# Shaping a minibinder against a bacterial HPt domain

The target is a bacterial protein containing an HPt (histidine phosphotransfer) domain, and the sequence used here may cover just one domain of it. The site is largely helical, with a patch of leucine, tyrosine and glycine bordered by charged side chains.

Target sequence: MITDNDMPQGKKIIIRVDSDLEDLIPGFLENRRRDITAIFEALERSDYDYIAGTGHTMKGVGGGYGFDAITDIGGSIEAAAQQKDPVKIKHCLDELSNYLQCIEIVFEPG

Starting binder, 94 residues: GLSPEDRRILAETVDMYFTQGIDFDEIARRLGAKDEAEARRYRRLAQRVLIRGLRRRGVSPEVIEALEEHREEFVRAAREGKLREAIEEFERRQ

A model of the two together, with the target as the first chain:
Amino acid sequence: MITDNDMPQGKKIIIRVDSDLEDLIPGFLENRRRDITAIFEALERSDYDYIAGTGHTMKGVGGGYGFDAITDIGGSIEAAAQQKDPVKIKHCLDELSNYLQCIEIVFEPG
Amino acid sequence: GLSPEDRRILAETVDMYFTQGIDFDEIARRLGAKDEAEARRYRRLAQRVLIRGLRRRGVSPEVIEALEEHREEFVRAAREGKLREAIEEFERRQ
């Protein structure tokens, strides 16, 4: 069970994003939330190839918007999947879920 | 801000992203990033340049999202001269 009520209300991670990219952010974040669910499901069927591929995509897309933590976590998921390490994968998913709940996005020009 | 020469190098390197599969980490290295903080900054700038270029060419947000989420498929298509076909196929599926 994942509950939003376990997150501290005053803990925020400020991400400053170029306002030109604003319309891309909701889809990007939704894809990350779907990745969490999809990786949990892939773990139940031991589909480590799927998990590694998803981690690889995450690593490649996070940095340009300013979500460096997503890049780092994606790389860790990819590596853990290559090692077939479900405990590490689950830890990375908890980190990602927590990060997504704690970010606050500030849109800026230029 | 980057110098005009550095902006030209960045634009050339970002164009290579779709034609040669060079990732943004490699682009940051070619720009001469000296540490991880500078590498992250250049990586962010490279992606912004790519996204803005696609927006100026009229590429929809949905296609930009697809290019990011399925990067390796589209890089492979670009290397085979089939990038337009791959984008059109994706757009038909929407």
């Amino acid at each position: 069970m994942i509950t939003d009520n376990d997150m501290p209300q005053g803990k925020k991670i400020i991400i400053r994003v170029d306002s030109d990219l604003e319309d891309l952010i909701p889809g990007f974040l939704e894809n990350r939330r779907r990745d969490i669910t999809a990786i949990f499901e892939a773990l139940e069927r031991s589909d480590y190839d799927y998990i590694a591929g998803t981690g690889h995509t995450m690593k490649g897309v996070g940095g340009g918007y300013g979500f460096d933590a997503i890049t780092d976590i994606g790389g860790s998921i990819e590596a853990a999947a290559q090692q077939k390490d479900p405990v590490k994968i689950k830890h990375c998913l908890d980190e990602l879920s927590n990060y997504l709940q704690c970010i606050e996005i500030v849109f800026e020009p230029g | 801000g980057l110098s005009p020469e550095d902006r030209r190098i960045l634009a050339e390197t970002v164009d290579m992203y779709f034609t040669q599969g060079i990732d943004f980490d490699e682009i940051a290295r070619r720009l001469g990033a000296k540490d991880e903080a500078e590498a992250r900054r250049y990586r962010r700038l490279a992606q912004r340049v790519l996204i803005r270029g696609l927006r100026r060419r009229g590429v929809s947000p949905e296609v930009i999202e697809a290019l990011e989420e399925h990067r390796e498929e589209f890089v492979r298509a670009a290397r085979e001269g089939k990038l337009r076909e791959a984008i059109e196929e994706f757009e038909r599926r929407q």

The binder initially engages through helices 3 and 4. Its Ile51 rests on target Leu21 and Tyr65, its Ile64 meets target Leu24, and arginines along helix 3 pair with target Asp18, Asp20, Asp23 and Asp68.

Nothing here is measured: all structures and outcomes are computed predictions. Each candidate carries script-chosen replacements and is compared with the template, the best design so far, from which it is made.

## Helix 3 and the surface around target Gly64

When it comes to R44K, predicted binding gets worse. Binder Arg44, on helix 3, only grazes target Arg16, Asp18 and the stretch from Gly63 to Gly66. Lysine preserves the charge, yet the candidate cannot be placed reliably on the target. Such faint contacts do not explain the loss.

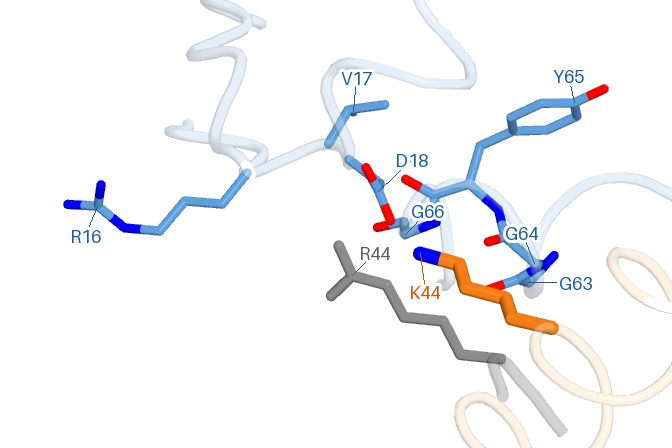
R44K near target Arg16, Asp18 and Gly63 to Gly66, with the old side chain gray, the new one orange and target residues blue. Only one of the repeated predictions is pictured each time, with dashes for its possible hydrogen bonds; the text counts only contacts that most of the models share.

For modelled binding, Q47G is harmful. Binder Gln47 lies against target Gly64 and hydrogen-bonds to its backbone, whereas the glycine candidate has no dependable binding mode. Removing the side chain probably uncovers this flat surface, and glycine may also loosen helix 3.

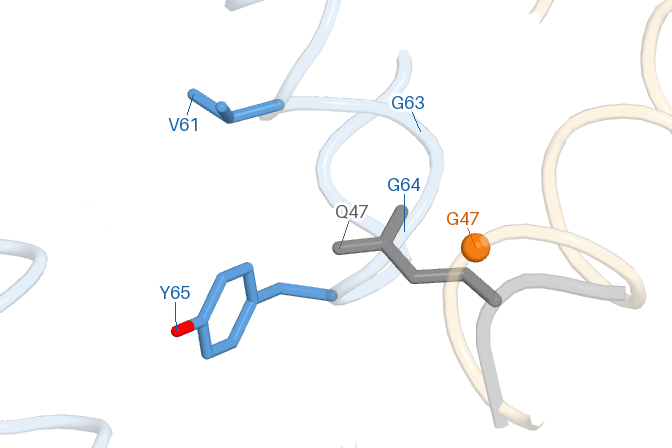
Q47G beside target Val61, Gly63, Gly64 and Tyr65.

The R44E+E69D candidate is predicted to bind more weakly than the template. Binder Glu69, on helix 4, touches target Asn31 and forms a salt bridge with Arg32. A shorter aspartate might not reach, while Glu44 could be repelled by target Asp18. The complex is too uncertain to show either effect, and the starting design remains the template.

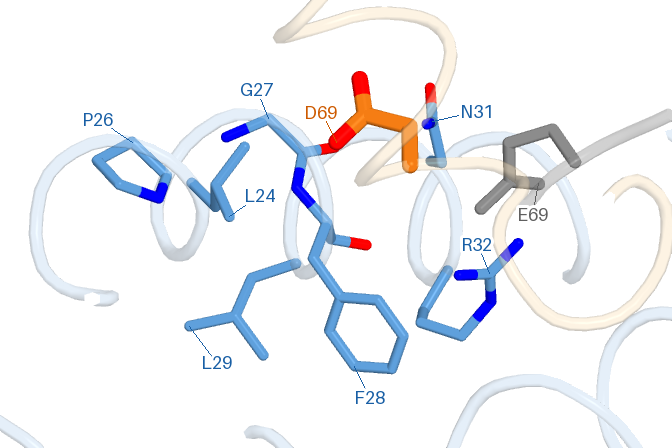
E69D near target Phe28, Asn31 and Arg32.

With L10Y, predicted binding gets better, and this candidate becomes the template. Position 10 is on binder helix 1, where neither leucine nor tyrosine keeps any contact with the target. Elsewhere, binder Arg40 stops packing against target Asp68. The contacts offer no explanation, though an indirect effect on the binder's fold is possible.

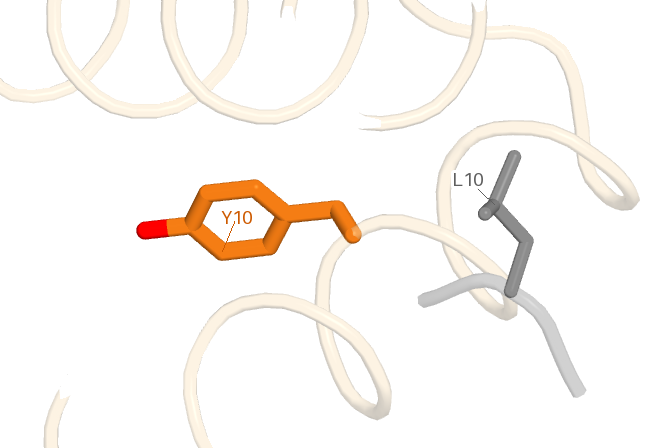
L10Y, with no target residue close enough to be drawn.

For computed binding, Q47E+P61D is very harmful. In the template, binder Gln47 covers target Gly64 and Tyr65 and bonds to the Gly64 backbone, while binder Pro61, on helix 4, brushes target Asp23 and Leu24. The candidate finds no convincing placement. Extra carboxylates plausibly suit this partly nonpolar, partly acidic surface poorly, but their effects cannot be separated.

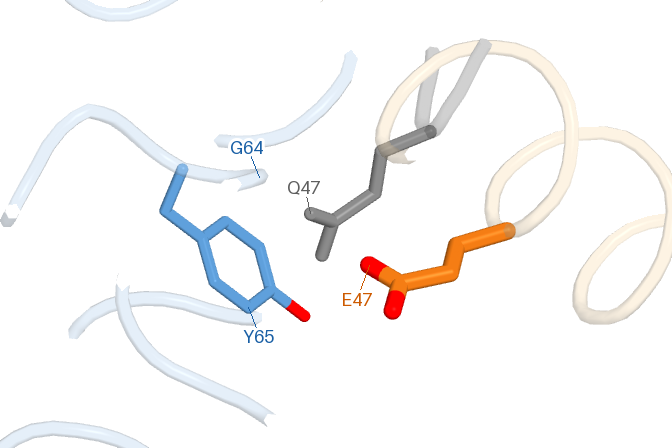
Q47E beside target Gly64 and Tyr65.

## Helix 4 and the target stretch from Leu24 to Asp35

The R44V+E65H candidate is expected to bind more strongly than the template, and both replacements are kept. Binder position 44 trades a hydrogen bond to the target Arg16 backbone for packing on Gly63. On helix 4, Glu65 bonds to target Asn31, whereas His65 lies across Leu24, Gly27 and Phe28 and bonds to the Leu24 and Phe28 backbone. Closer packing at either position could account for the gain, even though binder Glu69 now sits near the similarly charged target Asp35.

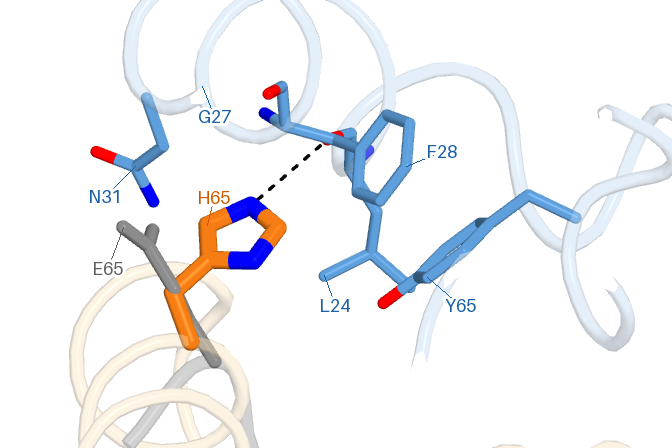
E65H among target Leu24, Gly27, Phe28 and Asn31.

As for H65R, modelled binding gets much worse. The packing and backbone hydrogen bonds of binder His65 give way to a complex with no trustworthy arrangement. Arginine can donate hydrogen bonds too, but it is probably too long and bulky for a position so near the target's main chain.

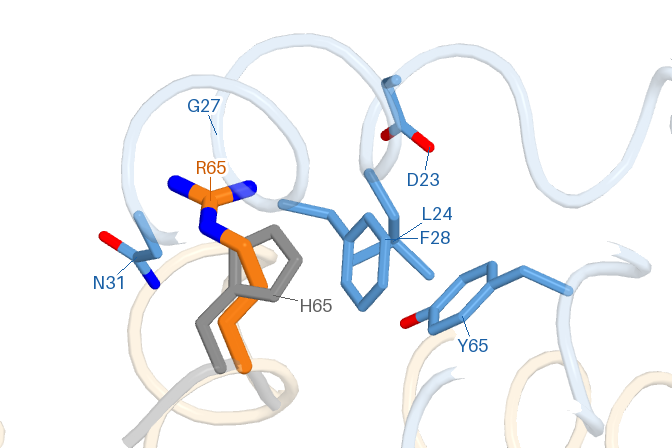
H65R near target Asp23, Leu24, Gly27 and Phe28.

For predicted binding, R56E+E69R is beneficial, and the pair joins the template. Binder position 56, on helix 3, has no lasting target contact before or after. Arg69 still leans on target Asn31, but loses glutamate's salt bridge to Arg32 and exchanges a like-charged neighbour, Asp35, for another, Arg34. That hardly explains a gain, which may come from wider adjustments. Binder Asp23 and Asp25 now reach target His56, and binder Arg48 meets target Leu21, while binder Glu68 leaves target Tyr65.

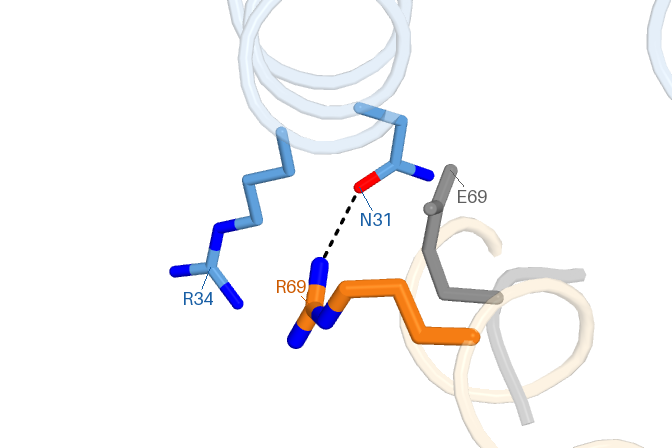
E69R beside target Asn31 and Arg34.

The H65A candidate is computed to bind more weakly than the template. Binder Ala65 touches target Gly27 and makes a backbone hydrogen bond with Asn31, but loses histidine's hold on Leu24 and Phe28. Binder Arg48 and Arg55 also lose packing on target Gly64 and Leu24, respectively. Alanine seems too small, and a new contact between binder Glu68 and target Asn31 does not compensate.

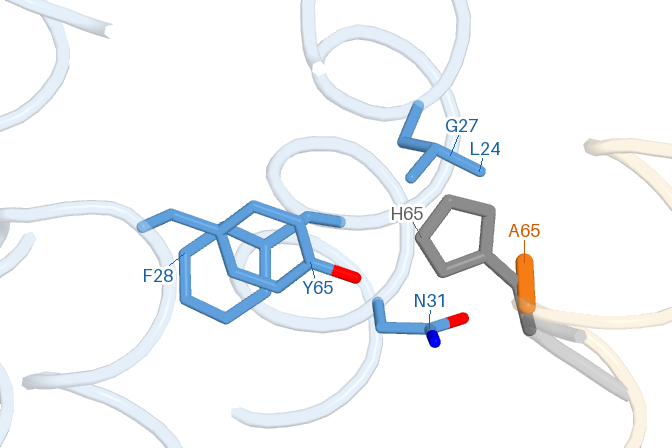
H65A among target Leu24, Gly27, Phe28 and Asn31.

## The nonpolar centre

When it comes to F24L+I64V, predicted binding gets far worse. Binder Phe24, on helix 2, spans target Gly60 and Val61, but leucine reaches only Gly60. On helix 4, Val64 retains isoleucine's contact with target Leu24. The salt bridge from binder Arg52 to target Asp18 also disappears. Both replacements remove nonpolar bulk, so looser packing is a reasonable inference, without singling out either.

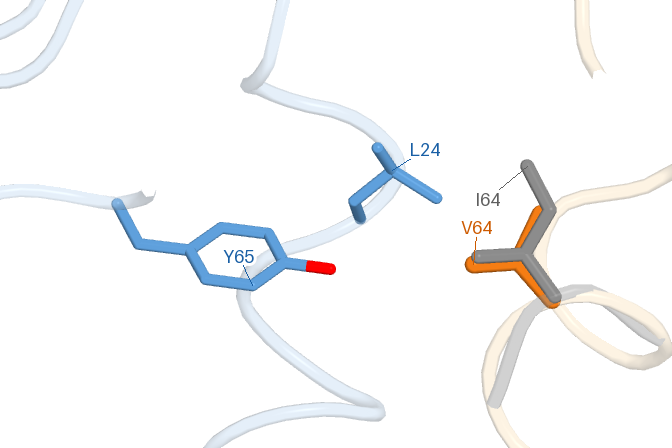
I64V beside target Leu24 and Tyr65.

For modelled binding, Q47L+H65N is beneficial, giving a new template. Binder Leu47 gives up glutamine's hydrogen bonds to the target Val61 and Gly64 backbone, but packs on both residues and on Tyr65, a natural setting for leucine. Binder Asn65 packs less widely than histidine, yet keeps the bonds to the target Leu24 and Phe28 backbone and adds a backbone hydrogen bond with Asn31. Binder Ile51 gains target Leu24. Either replacement may drive the improvement. Binder Arg52 again loses target Asp18, suggesting that this bridge is dispensable.

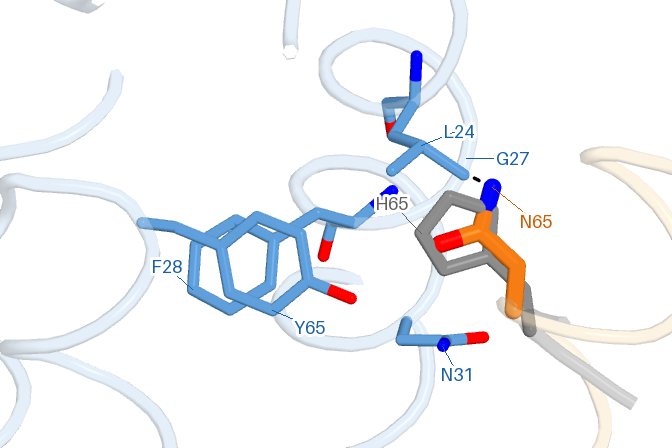
H65N among target Leu24, Gly27, Phe28 and Asn31.

## The charged rim and its neighbours

With R40Q, predicted binding stays about where it is, and the template is unchanged. Binder Arg40, on helix 3, now forms a salt bridge with target Asp72, and glutamine instead hydrogen-bonds to target Asp68. Binder Arg43 also settles against target Lys59. This looks like an even exchange of polar contacts.

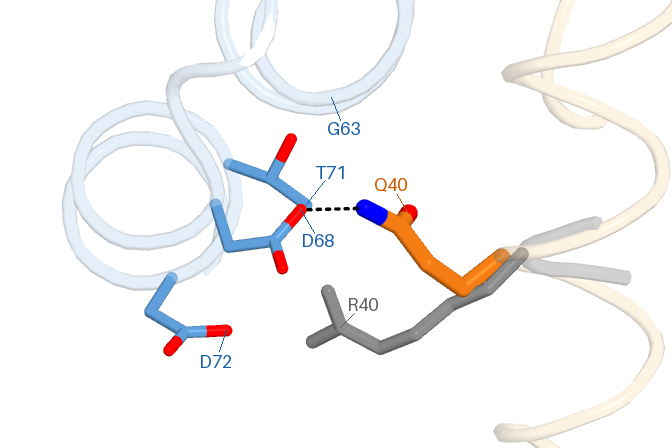
R40Q near target Asp68, Thr71 and Asp72.

The R40Q+L67I candidate is predicted to bind more strongly than the template, and both replacements carry forward. Binder Gln40 again swaps target Asp72 for Asp68, and this time binder Asp25 joins Arg43 against target Lys59. Since R40Q alone makes little difference, the gain points to L67I, at least alongside Gln40. Neither leucine nor isoleucine at this helix 4 position holds a target contact, so the effect is presumably indirect.

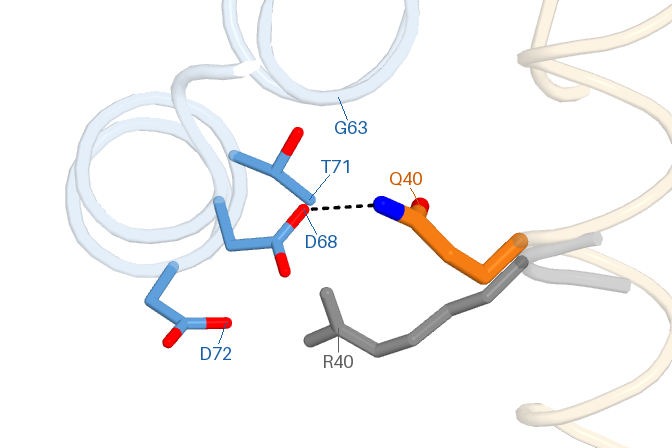
R40Q with target Gly63, Asp68, Thr71 and Asp72.

As for R55N, computed binding gets worse. From helix 3, binder Arg55 bonds to the backbone of target Asp20, pairs with target Asp23 and lies against Leu24. Asparagine sustains none of this, apparently lacking both the reach and the charge.

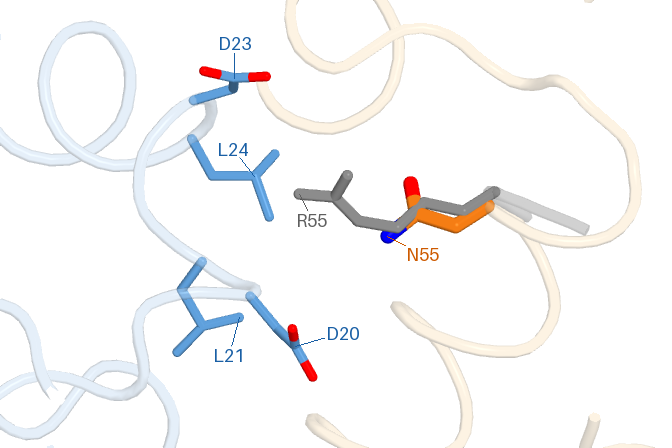
R55N near target Asp20, Leu21, Asp23 and Leu24.

For predicted binding, R43K+L47Y is very harmful. Binder Arg43 packs against target Lys59 and Gly60 despite the like charge, whereas lysine merely skims Lys59 and Thr71. Binder Tyr47 keeps leucine's partners and adds a hydrogen bond to target Tyr65. However, binder Phe24 loses target Val61, and binder Asp25 loses packing on His56 and Lys59. The larger ring may push helix 2 away, or lysine may support it less well.

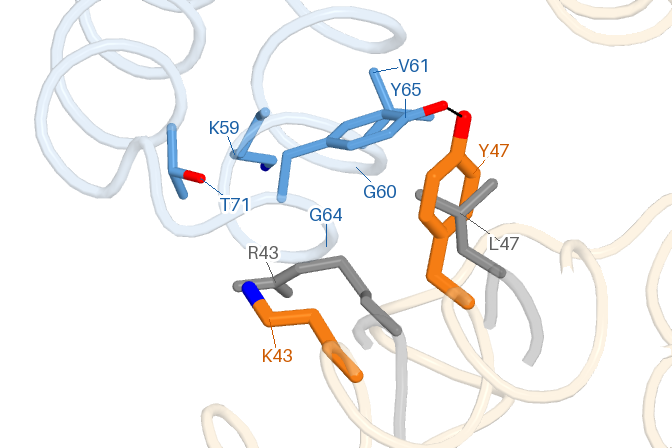
R43K+L47Y near target Lys59, Gly60, Val61, Gly64 and Tyr65.

The R48N+P61E candidate is expected to bind far more weakly than the template. Binder Arg48 pairs with target Asp18, packs on Leu21 and Gly64, and bonds to the Gly64 backbone. Binder Pro61 rests on target Asp23 and Leu24. No reliable complex emerges after the change. Asparagine probably cannot span arginine's partners, and glutamate may be repelled by target Asp23, so either could be responsible.

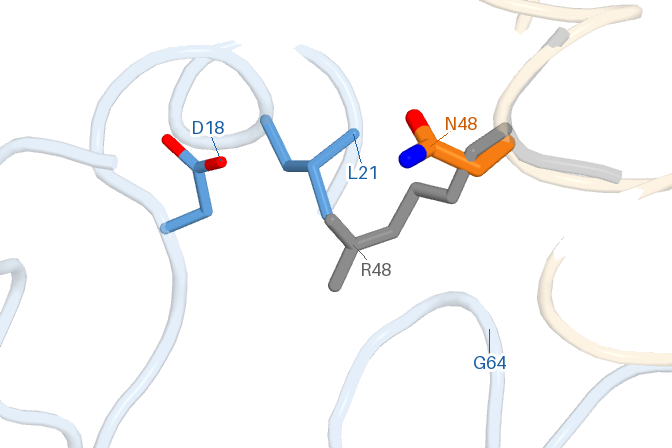
R48N beside target Asp18, Leu21 and Gly64.

When it comes to P61E+N65L, modelled binding gets much worse. Binder Pro61, against target Asp23 and Leu24, again becomes an acid, while a leucine side chain cannot reproduce the hydrogen bonds from binder Asn65 to the target Leu24 and Phe28 backbone. Both are plausible costs, but the candidate's placement is too doubtful to interpret.

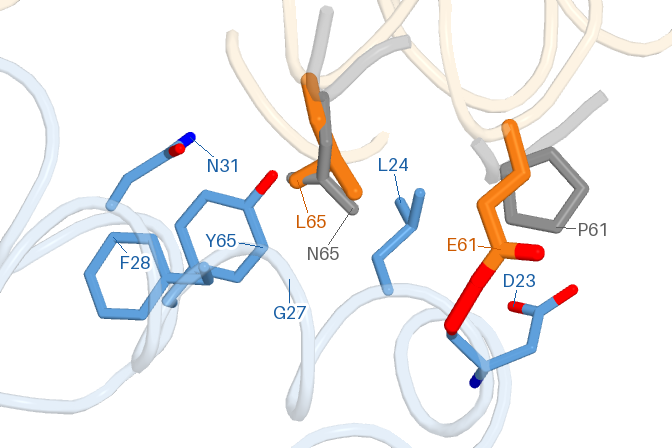
P61E+N65L near target Asp23, Leu24, Gly27 and Phe28.

For computed binding, E36D+E68I is harmful, so the template stands. On helix 3, binder Glu36 only grazes target Lys59, and aspartate has no steady partner. On helix 4, binder Glu68 bonds to target Asn31, pairs with Arg32 and touches Thr57, albeit near Asp35. Isoleucine packs on target Val61 and Tyr65 instead. Binder Asn65 gains a bond to that tyrosine, but binder Arg69 approaches the like-charged target Arg32, and helix 2 loses packing on target Lys59 and Gly60. The new contacts apparently fail to repay these losses, though neither replacement is tested alone.

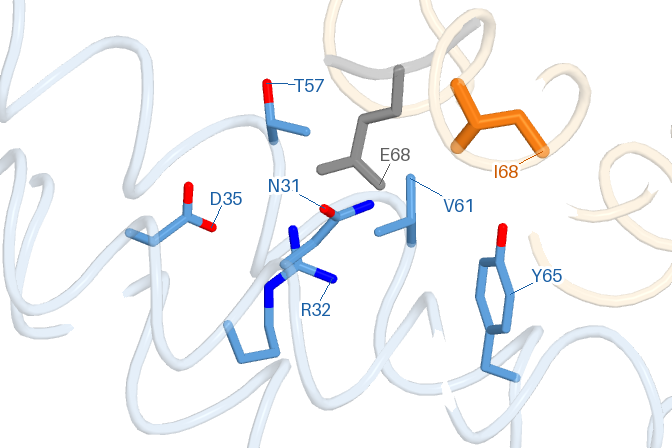
E68I among target Asn31, Arg32, Thr57, Val61 and Tyr65.

## The interface as a whole

The best design carries L10Y+R40Q+R44V+Q47L+R56E+E65N+L67I+E69R and is predicted to bind far better than the starting binder.

Final sequence: GLSPEDRRIYAETVDMYFTQGIDFDEIARRLGAKDEAEAQRYRVLALRVLIRGLRERGVSPEVINAIERHREEFVRAAREGKLREAIEEFERRQ

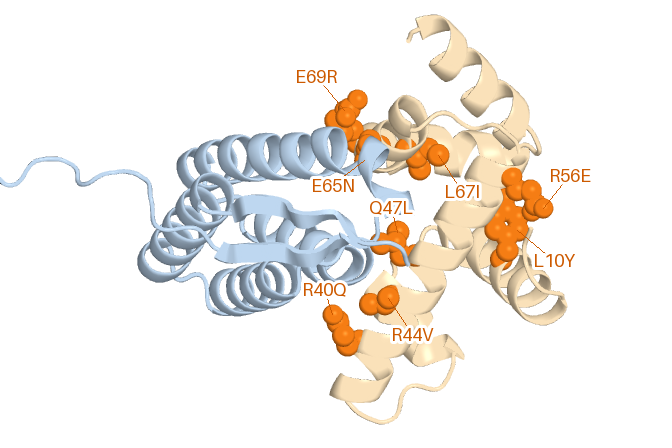
The final complex, with the target pale blue, the binder pale orange and side chains that differ from the start as orange spheres.

The predictions favor a closely fitted nonpolar centre. Binder Phe24, Val44 and Leu47 cover the glycine-rich target surface from Gly60 to Tyr65, while binder Ile51, Pro61 and Ile64 gather around target Leu24. Binder position 65 does best with asparagine or histidine, moderately sized polar residues that bond to the target backbone. At the rim, binder Arg48 and Arg55 combine packing with salt bridges to target Asp18 and Asp23. Binder Asp25 and Arg43 meet target Lys59, and binder Glu68 pairs with target Arg32, while position 40 accepts arginine or glutamine. Binder positions 10 and 67 appear to matter without steady target contact.

The predictions argue directly against lysine at binder position 44, glycine at 47, asparagine at 55, and alanine or arginine at 65. With less certainty, because the replacements come in pairs, they also discourage acids at 61, glutamate or tyrosine at 47, smaller side chains at 24, 43, 48 and 64, and large nonpolar ones at 65 and 68.